# Designing a minibinder against the regulator PutR

The target was PutR, a predicted GntR-family regulator of proline utilization from a plant metagenome; the sequence used may represent one domain of it. The site comprised neighbouring helices and a short loop, with hydrophobic side chains bordered by polar and charged ones.

Target sequence: MGKGPTVVTLSWDVAAQIYKIRLLLEQSAVADCTARLTPKASAKIRAYLSEFKRAYAGDDVNLIIAVSTRLYEEIFSVAGHGVAWEVVQRLNGRISRLRVMTMKSSDRPMTGYQRIEAICNAICVLKDPVQAQRAVAEHINEAAGIAKKILEKEDGTK

Starting binder, with 63 residues and three helices: DDEKDDMLIRIFSRLAEGGNSSAFSEVIRILKRFNDKKGSADAFEEFFEELKEQMKKEDKKDE

Structure prediction before any mutation:
């Protein structure tokens, strides 16, 4: 689902802003998704979590990203945050290479799964909007930390 | 499109750095207003124009 823009060098300063914006929008969406959760939405979210587990086990980064997109699309849809979802998708497009590199640099493939699992369980099992927001923050902050190291290495080749 | 994405990043970053400011809450209120515009030509485009207008107001306050 790439947009096909001209390739632009990404600085950590810009990437950090993108991660901060994502955190705010995704935390709002998971809280409202949890408050508005239906049995049908819960079943779809749990099915995506199963698909995530298989994608992580197969070390298939493109599938992980594709399933993540469908999962968050459902969360934002249940929350009623359609325009916010468009913003998130645009920003993810700006960091698409970095997202791939972040997933490939992980020493613990199941750590990424555990972060997504915590989000889905907070929504579907605990039904706790605050815990869902906390789980999102842990996931995004971890991804941002890895992304920072990647970009500092590229900048450090001076 | 890259110019739109850059402007989104700039606007949200500036408004989000206010923390719990009323300006960030206003952006969320604007987002919610456009989320219900099913069947409109492009709810994102209308949102984007409203967001630019809000930024102009914020810039004038700083003058």
């Amino acid at each position: 689902m790439g947009k096909g823009p001209t390739v632009v060098t990404l600085s950590w300063d810009v990437a950090a802003q993108i991660y901060k914006i994502r955190l705010l929008l995704e935390q709002s969406a998971v809280a409202d998704c949890t408050a508005r959760l239906t049995p049908k939405a819960s079943a779809k979210i749990r099915a995506y979590l199963s698909e995530f587990k298989r994608a992580y086990a197969g070390d298939d980064v493109n599938l992980i990203i594709a399933v993540s997109t469908r999962l968050y699309e459902e969360i934002f849809s249940v929350a009623g945050h359609g325009v916010a979802w468009e913003v998130v998708q645009r920003l993810n497009g700006r960091i698409s290479r970095l997202r791939v590199m972040t997933m490939k640099s992980s020493d613990r493939p199941m750590t990424g799964y555990q972060r997504i699992e915590a989000i889905c369980n907070a929504i579907c099992v605990l039904k706790d909007p605050v815990q869902a927001q906390r789980a999102v923050a842990e996931h995004i902050n971890e991804a941002a930390g890895i992304a920072k190291k990647i970009l500092e290495k590229e900048d450090g080749t001076k | 499109d890259d110019e739109k994405d850059d402007m989104l990043i700039r606007i949200f970053s500036r408004l989000a750095e206010g923390g719990n400011s009323s300006a960030f809450s206003e952006v969320i209120r604007i987002l919610k207003r456009f989320n219900d515009k099913k069947g409109s030509a492009d709810a994102f485009e209308e949102f984007f124009e409203e967001l630019k207008e809000q930024m102009k107001k914020e810039d004038k306050k700083d003058e």

All the structures and binding outcomes described here were computed, and none was measured. Each trial made replacements in the binder, working from the best design so far.

Trial 1. Phe24 was changed to Gln and Ile28 to Leu. Phe24 had rested on target Leu24, while Ile28 had grazed target Leu25. Predicted binding was stronger, and both replacements were kept. Gln24 still lay against target Leu24, now joined by binder Leu28. The different branching of leucine may have fitted this surface better, although neither replacement was tried alone.

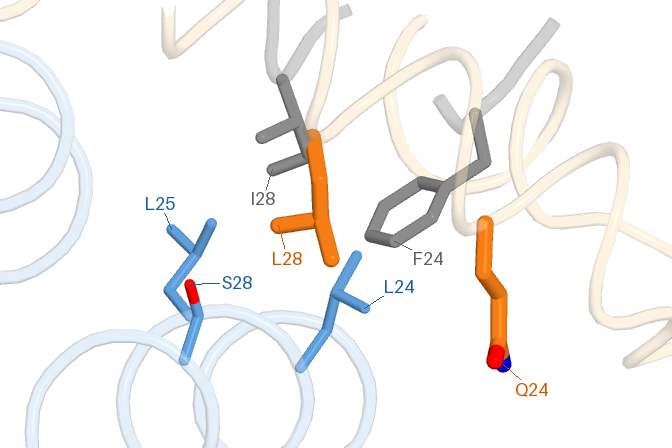
Phe24 to Gln and Ile28 to Leu are shown with target Leu24, Leu25 and Ser28, with old side chains gray, new ones orange and target residues blue. Dashes in these pictures mark polar contacts in a single prediction; some don't hold up in repeat predictions, and the text doesn't count them.

Trial 2. Phe12 was changed to Leu and Phe44 to Ile. Phe12 had contacted target Ile21 and Val87, and Phe44 had covered target Glu86, Val87 and Arg90. The variant ranked lower and was discarded. It could not be placed reliably on the target, so poorer filling by the smaller side chains was only a possible explanation.

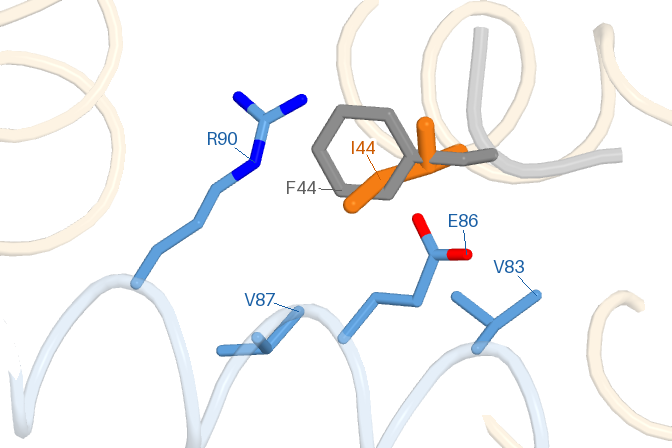
Phe44 to Ile is shown with target Val83, Glu86, Val87 and Arg90.

Trial 3. The replacements were Leu8 to Ala, Phe12 to Leu and Phe44 to Asp. Leu8 had just reached target Arg90, and both phenylalanines had met target Val87. Predicted binding was far weaker, and none was retained. No dependable pose emerged. Besides the loss of hydrophobic surface, aspartate may have brought repulsion from target Glu86.

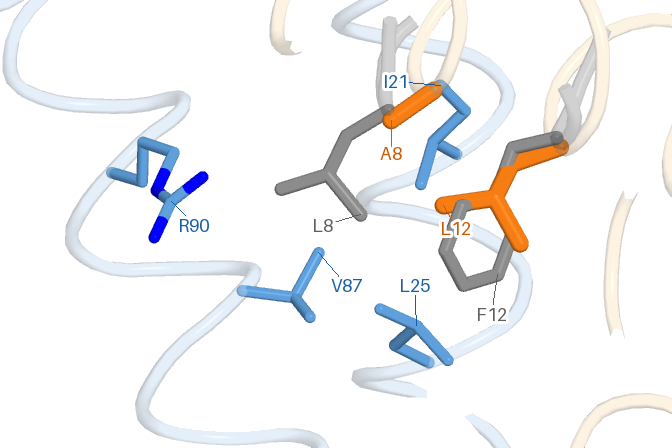
Leu8 to Ala and Phe12 to Leu appear beside target Ile21, Leu25, Val87 and Arg90.

Trial 4. Asp2 was changed to Tyr, Lys37 to Ile and Phe44 to Tyr. Asp2 had brushed target Arg94, Lys37 had lacked a steady partner, and Phe44 had spanned target Glu86, Val87 and Arg90. The combination was predicted to impair binding and was dropped. Its position on the target was uncertain. The Tyr44 hydroxyl may have been hard to accommodate, but either other replacement could have been responsible.

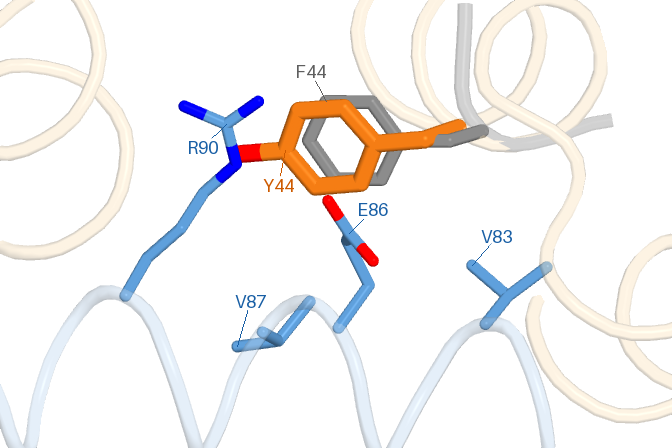
Phe44 to Tyr is drawn with target Val83, Glu86, Val87 and Arg90.

Trial 5. Asp36, which had lightly touched target Gly80, was changed to Thr, and Phe44, on the patch around target Val87, to Lys. The modelled interaction got weaker, and neither was kept. Thr36 made no lasting contact. Lys44 formed a salt bridge with target Glu86 but left Val87 and Arg90. The ion pair and some new packing elsewhere apparently failed to compensate for the missing ring.

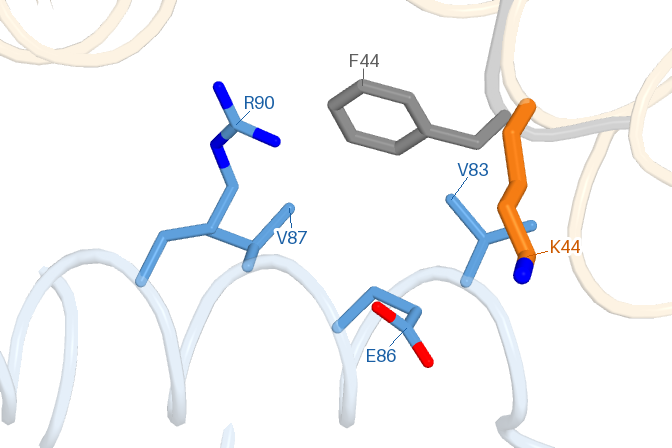
Phe44 to Lys is shown with target Val83, Glu86, Val87 and Arg90.

Trial 6. Leu31 was changed to Gln and Asn35 to Ser. Leu31 had lain against target Val83 and Ala84; Asn35 had touched target His81 and hydrogen-bonded to the backbone of Gly82, Val83 and Ala84. Predicted binding was far stronger, making this the best design so far. Gln31 kept the leucine's partners and added target His81, while Ser35 retained the bonds to target Gly82 and Val83. Binder Lys32 gained a salt bridge with target Asp32, and binder Phe34 and Phe44 met target Val83. A flexible polar residue beside a smaller one may have let the second helix settle against the target's loop.

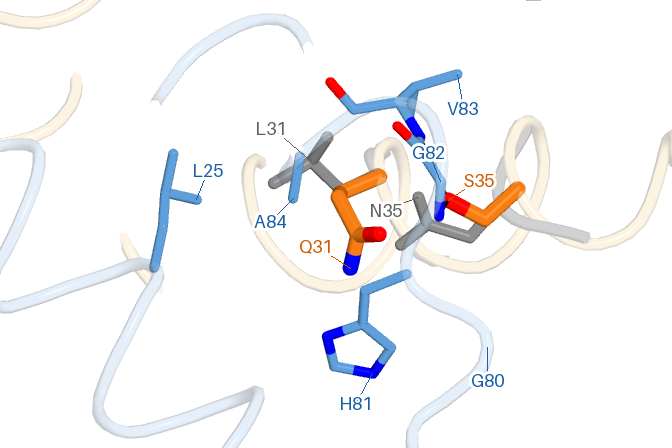
Leu31 to Gln and Asn35 to Ser appear with target Leu25 and Gly80 through Ala84.

Trial 7. Ile9 was changed to Gln and Val27 to Ile. Ile9 had nestled against target Ile18 and Leu91, whereas Val27 had made no steady contact. The variant ranked far lower and was set aside. No reliable complex was obtained. A polar amide probably suited the hydrophobic partners of position 9 poorly, though Ile27 might also have disturbed the binder's fold.

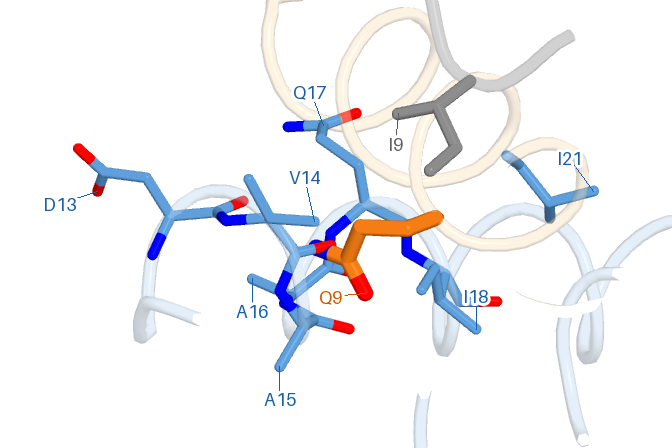
Ile9 to Gln, overlaid on the earlier design's pose, is shown near target Gln17, Ile18 and Ile21.

Trial 8. The replacements were Phe12 to Met, Ala16 to Ile and Lys38 to Gly. Phe12 had contacted target Ile21, Leu25 and Val87, Ala16 had scarcely reached target Leu24, and Lys38, in a loop, had held no steady contact. Together they were predicted to improve binding, and all were carried forward. Met12 kept target Ile21 and Leu25, Ile16 packed against target Ile21 and Leu24, and Gly38 remained uninvolved. Binder Leu8 now met target Val87, and Gln31 hydrogen-bonded to the backbone of target Ala84. Isoleucine plausibly filled space that alanine had left empty, with flexible methionine adapting beside it.

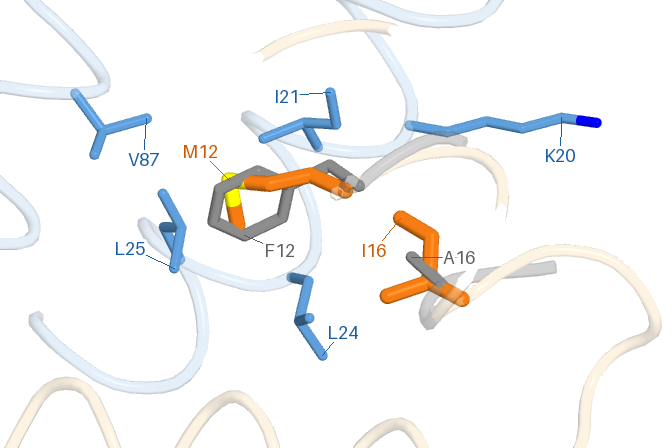
Phe12 to Met and Ala16 to Ile are drawn with target Lys20, Ile21, Leu24, Leu25 and Val87.

Trial 9. Ile11 was changed to Phe and Lys32 to Arg. Ile11 had lacked a regular partner, while Lys32 had paired with target Asp32 and leaned on His81. The pair was predicted to destabilize the complex and was not kept. Phe11 found no partner either. Arg32 preserved the salt bridge and hydrogen-bonded to target Ser28, but lost target His81. That loss, or the added bulk at position 11, may have mattered.

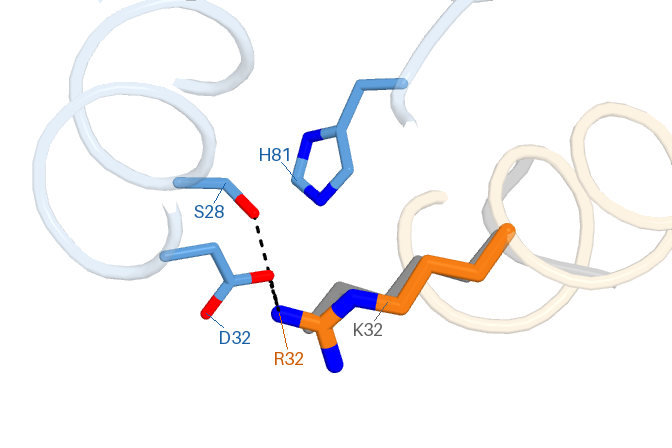
Lys32 to Arg is shown with target Ser28, Asp32 and His81.

Trial 10. Ser22 and Asp59, neither in steady contact with the target, were each changed to Glu. Predicted binding was essentially unchanged, and the best design so far stayed as it was. Neither glutamate engaged the target, which probably explained the neutral result.

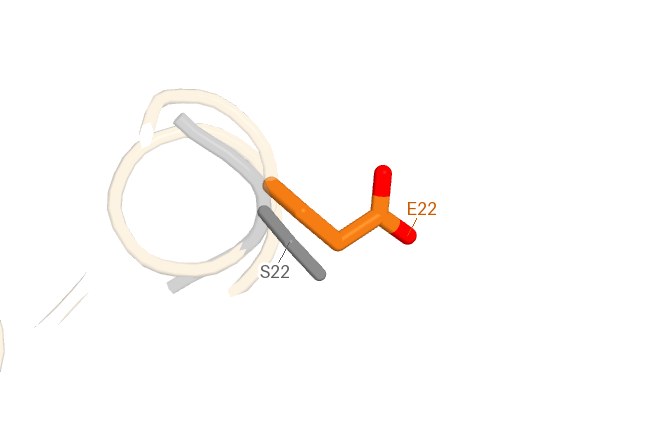
Ser22 to Glu is shown, with no target residue near enough to draw.

Trial 11. Glu17 was changed to Ala, Phe44 to Ile and Phe47 to Leu. Glu17 had made no lasting contact, Phe44 had covered target Glu86, Val87 and Arg90, and Phe47 had rested on target Val83 and Val87. The modelled interaction got much weaker, and the variant was discarded. Ala17 remained uninvolved, Ile44 kept only target Glu86, and Leu47 only target Val83. Binder Gln31 also lost target His81. The smaller side chains seemed unable to cover target Val87.

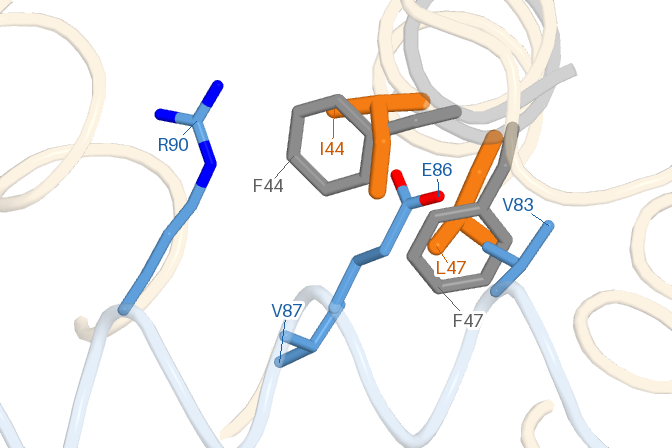
Phe44 to Ile and Phe47 to Leu appear with target Val83, Glu86, Val87 and Arg90.

Trial 12. Lys32, the partner of target Asp32 and His81, was changed to Arg, and Phe44, over target Glu86, Val87 and Arg90, to Ile. The design ranked lower and was dropped. Arg32 retained only its salt bridge and Ile44 only target Glu86, while binder Gln31 lost its backbone hydrogen bond. Conserving charge and hydrophobicity apparently did not conserve the fit.

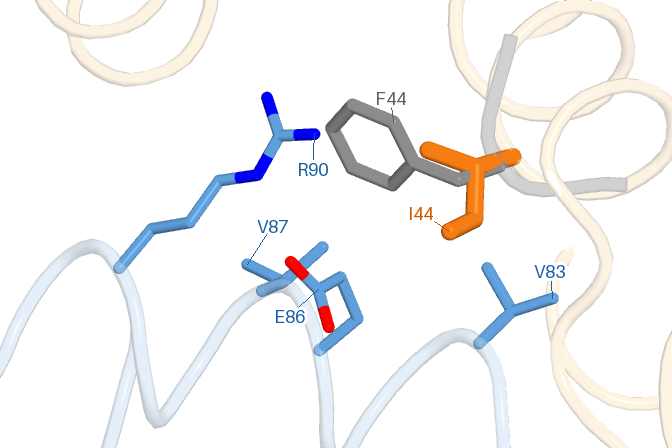
Phe44 to Ile is drawn beside target Val83, Glu86, Val87 and Arg90.

Trial 13. Gln31 and Phe47 were each changed to Leu. Gln31 had touched target His81 and bonded to the Ala84 backbone; Phe47 had contacted target Val83 and Val87. Predicted binding was weaker, and neither replacement was kept. Both leucines made only glancing contacts. The lost hydrogen bond and looser packing probably both contributed.

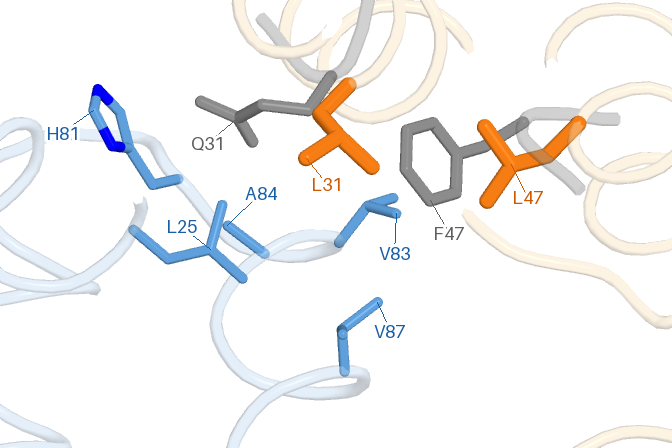
Gln31 to Leu and Phe47 to Leu are shown with target Leu25, His81, Val83, Ala84 and Val87.

Trial 14. Phe44 was changed to Ile and Phe47 to Leu, this time leaving Glu17 intact. Both rings had met target Val87. The pair was predicted to impair binding greatly and was rejected. As in trial 11, Ile44 reached only target Glu86 and Leu47 only target Val83. These replacements thus sufficed for a large loss, probably by uncovering the hydrophobic patch.

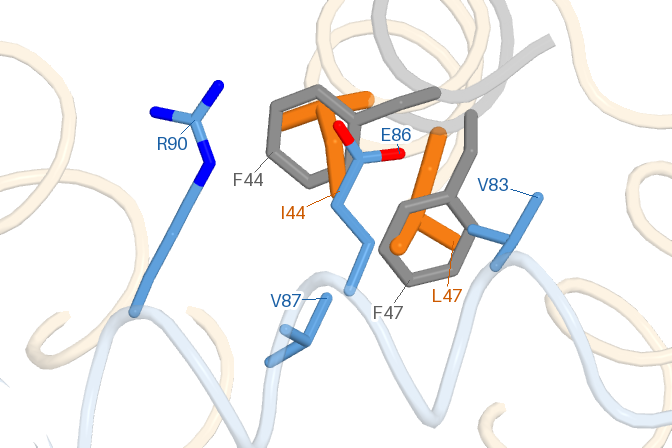
Phe44 to Ile and Phe47 to Leu are drawn against target Val83, Glu86, Val87 and Arg90.

Trial 15. Gln31 was changed to Leu and Lys32 to Gln. Both had touched target His81, with Gln31 bonded to target Ala84 and Lys32 paired with target Asp32. The variant ranked lower and was set aside. Leu31 lay against target Val83 and Ala84, and Gln32 hydrogen-bonded to target His81 and the Gly80 backbone. These contacts seemingly did not make up for the lost salt bridge and the bond to Ala84.

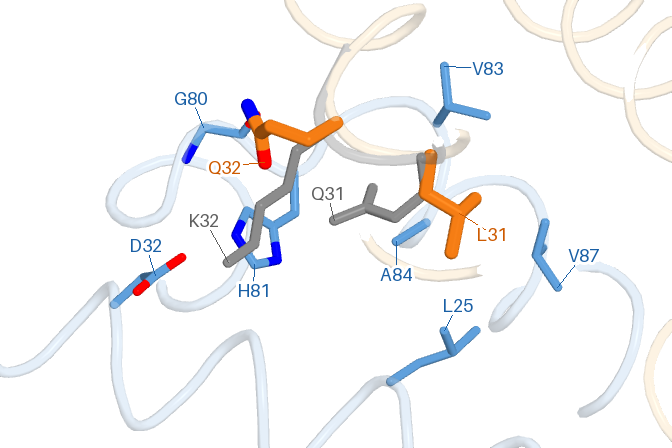
Gln31 to Leu and Lys32 to Gln appear near target Asp32, Gly80, His81, Val83 and Ala84.

Trial 16. Ser25 was changed to Ala and Phe34 to Leu. Ser25 had made no steady contact, and Phe34 had grazed target Val83. The pair was predicted to stabilize the complex and was kept. Neither position gained a contact, and binder Ser35 lost its packing against target Val83, so the contacts did not explain the gain. Alanine and leucine generally favor helices and may have steadied the binder's second helix.

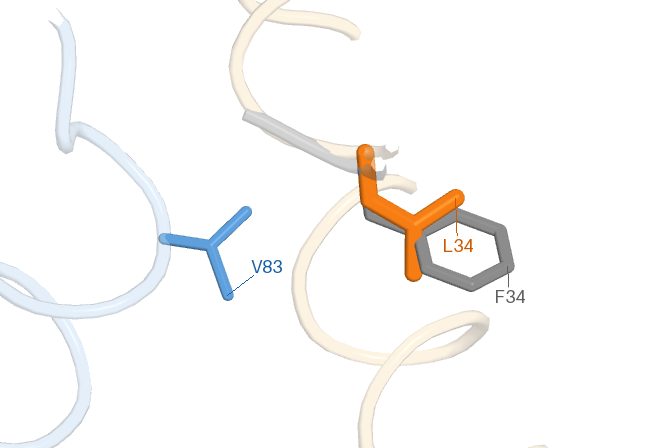
Phe34 to Leu is shown with target Val83.

The design from trial 16 was the best overall and ranked far higher than the starting binder. It combined the replacements from trials 1, 6, 8 and 16.

Final sequence: DDEKDDMLIRIMSRLIEGGNSSAQAEVLRIQKRLSDKGGSADAFEEFFEELKEQMKKEDKKDE

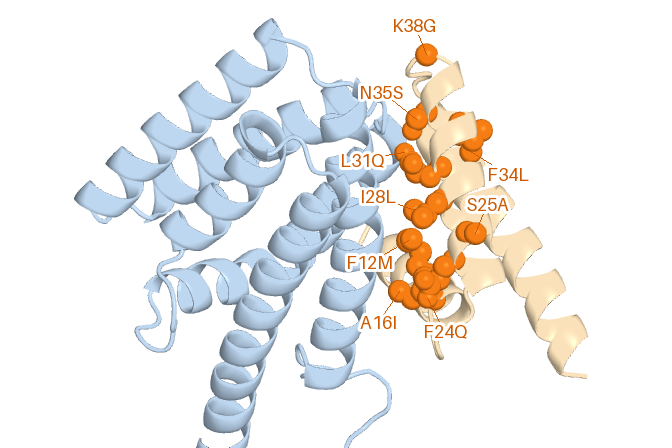
The final complex is shown with the target pale blue, the binder pale orange and side chains differing from the start as orange spheres.

On the binder's first helix, the predictions favored hydrophobic side chains: Ile9 against target Ile18 and Leu91, and Met12 and Ile16 around target Ile21. Binder Asp5 and Asp6 formed salt bridges with target Arg90 and Arg94, but were never varied. On the second helix, they favored Gln24 and Leu28 over target Leu24, Gln31 and Ser35 as hydrogen-bonding partners for the target backbone from Gly82 to Ala84, and Lys32 opposite target Asp32. On the third, they favored the rings of Phe44 and Phe47 over the patch around target Val87.

The changes to avoid were Gln at binder position 9, Leu at 31, Arg or Gln at 32, and loss of either of those phenylalanines. Because replacements always came in groups, these predicted preferences rested on combinations, with the most repeated support for keeping Phe44.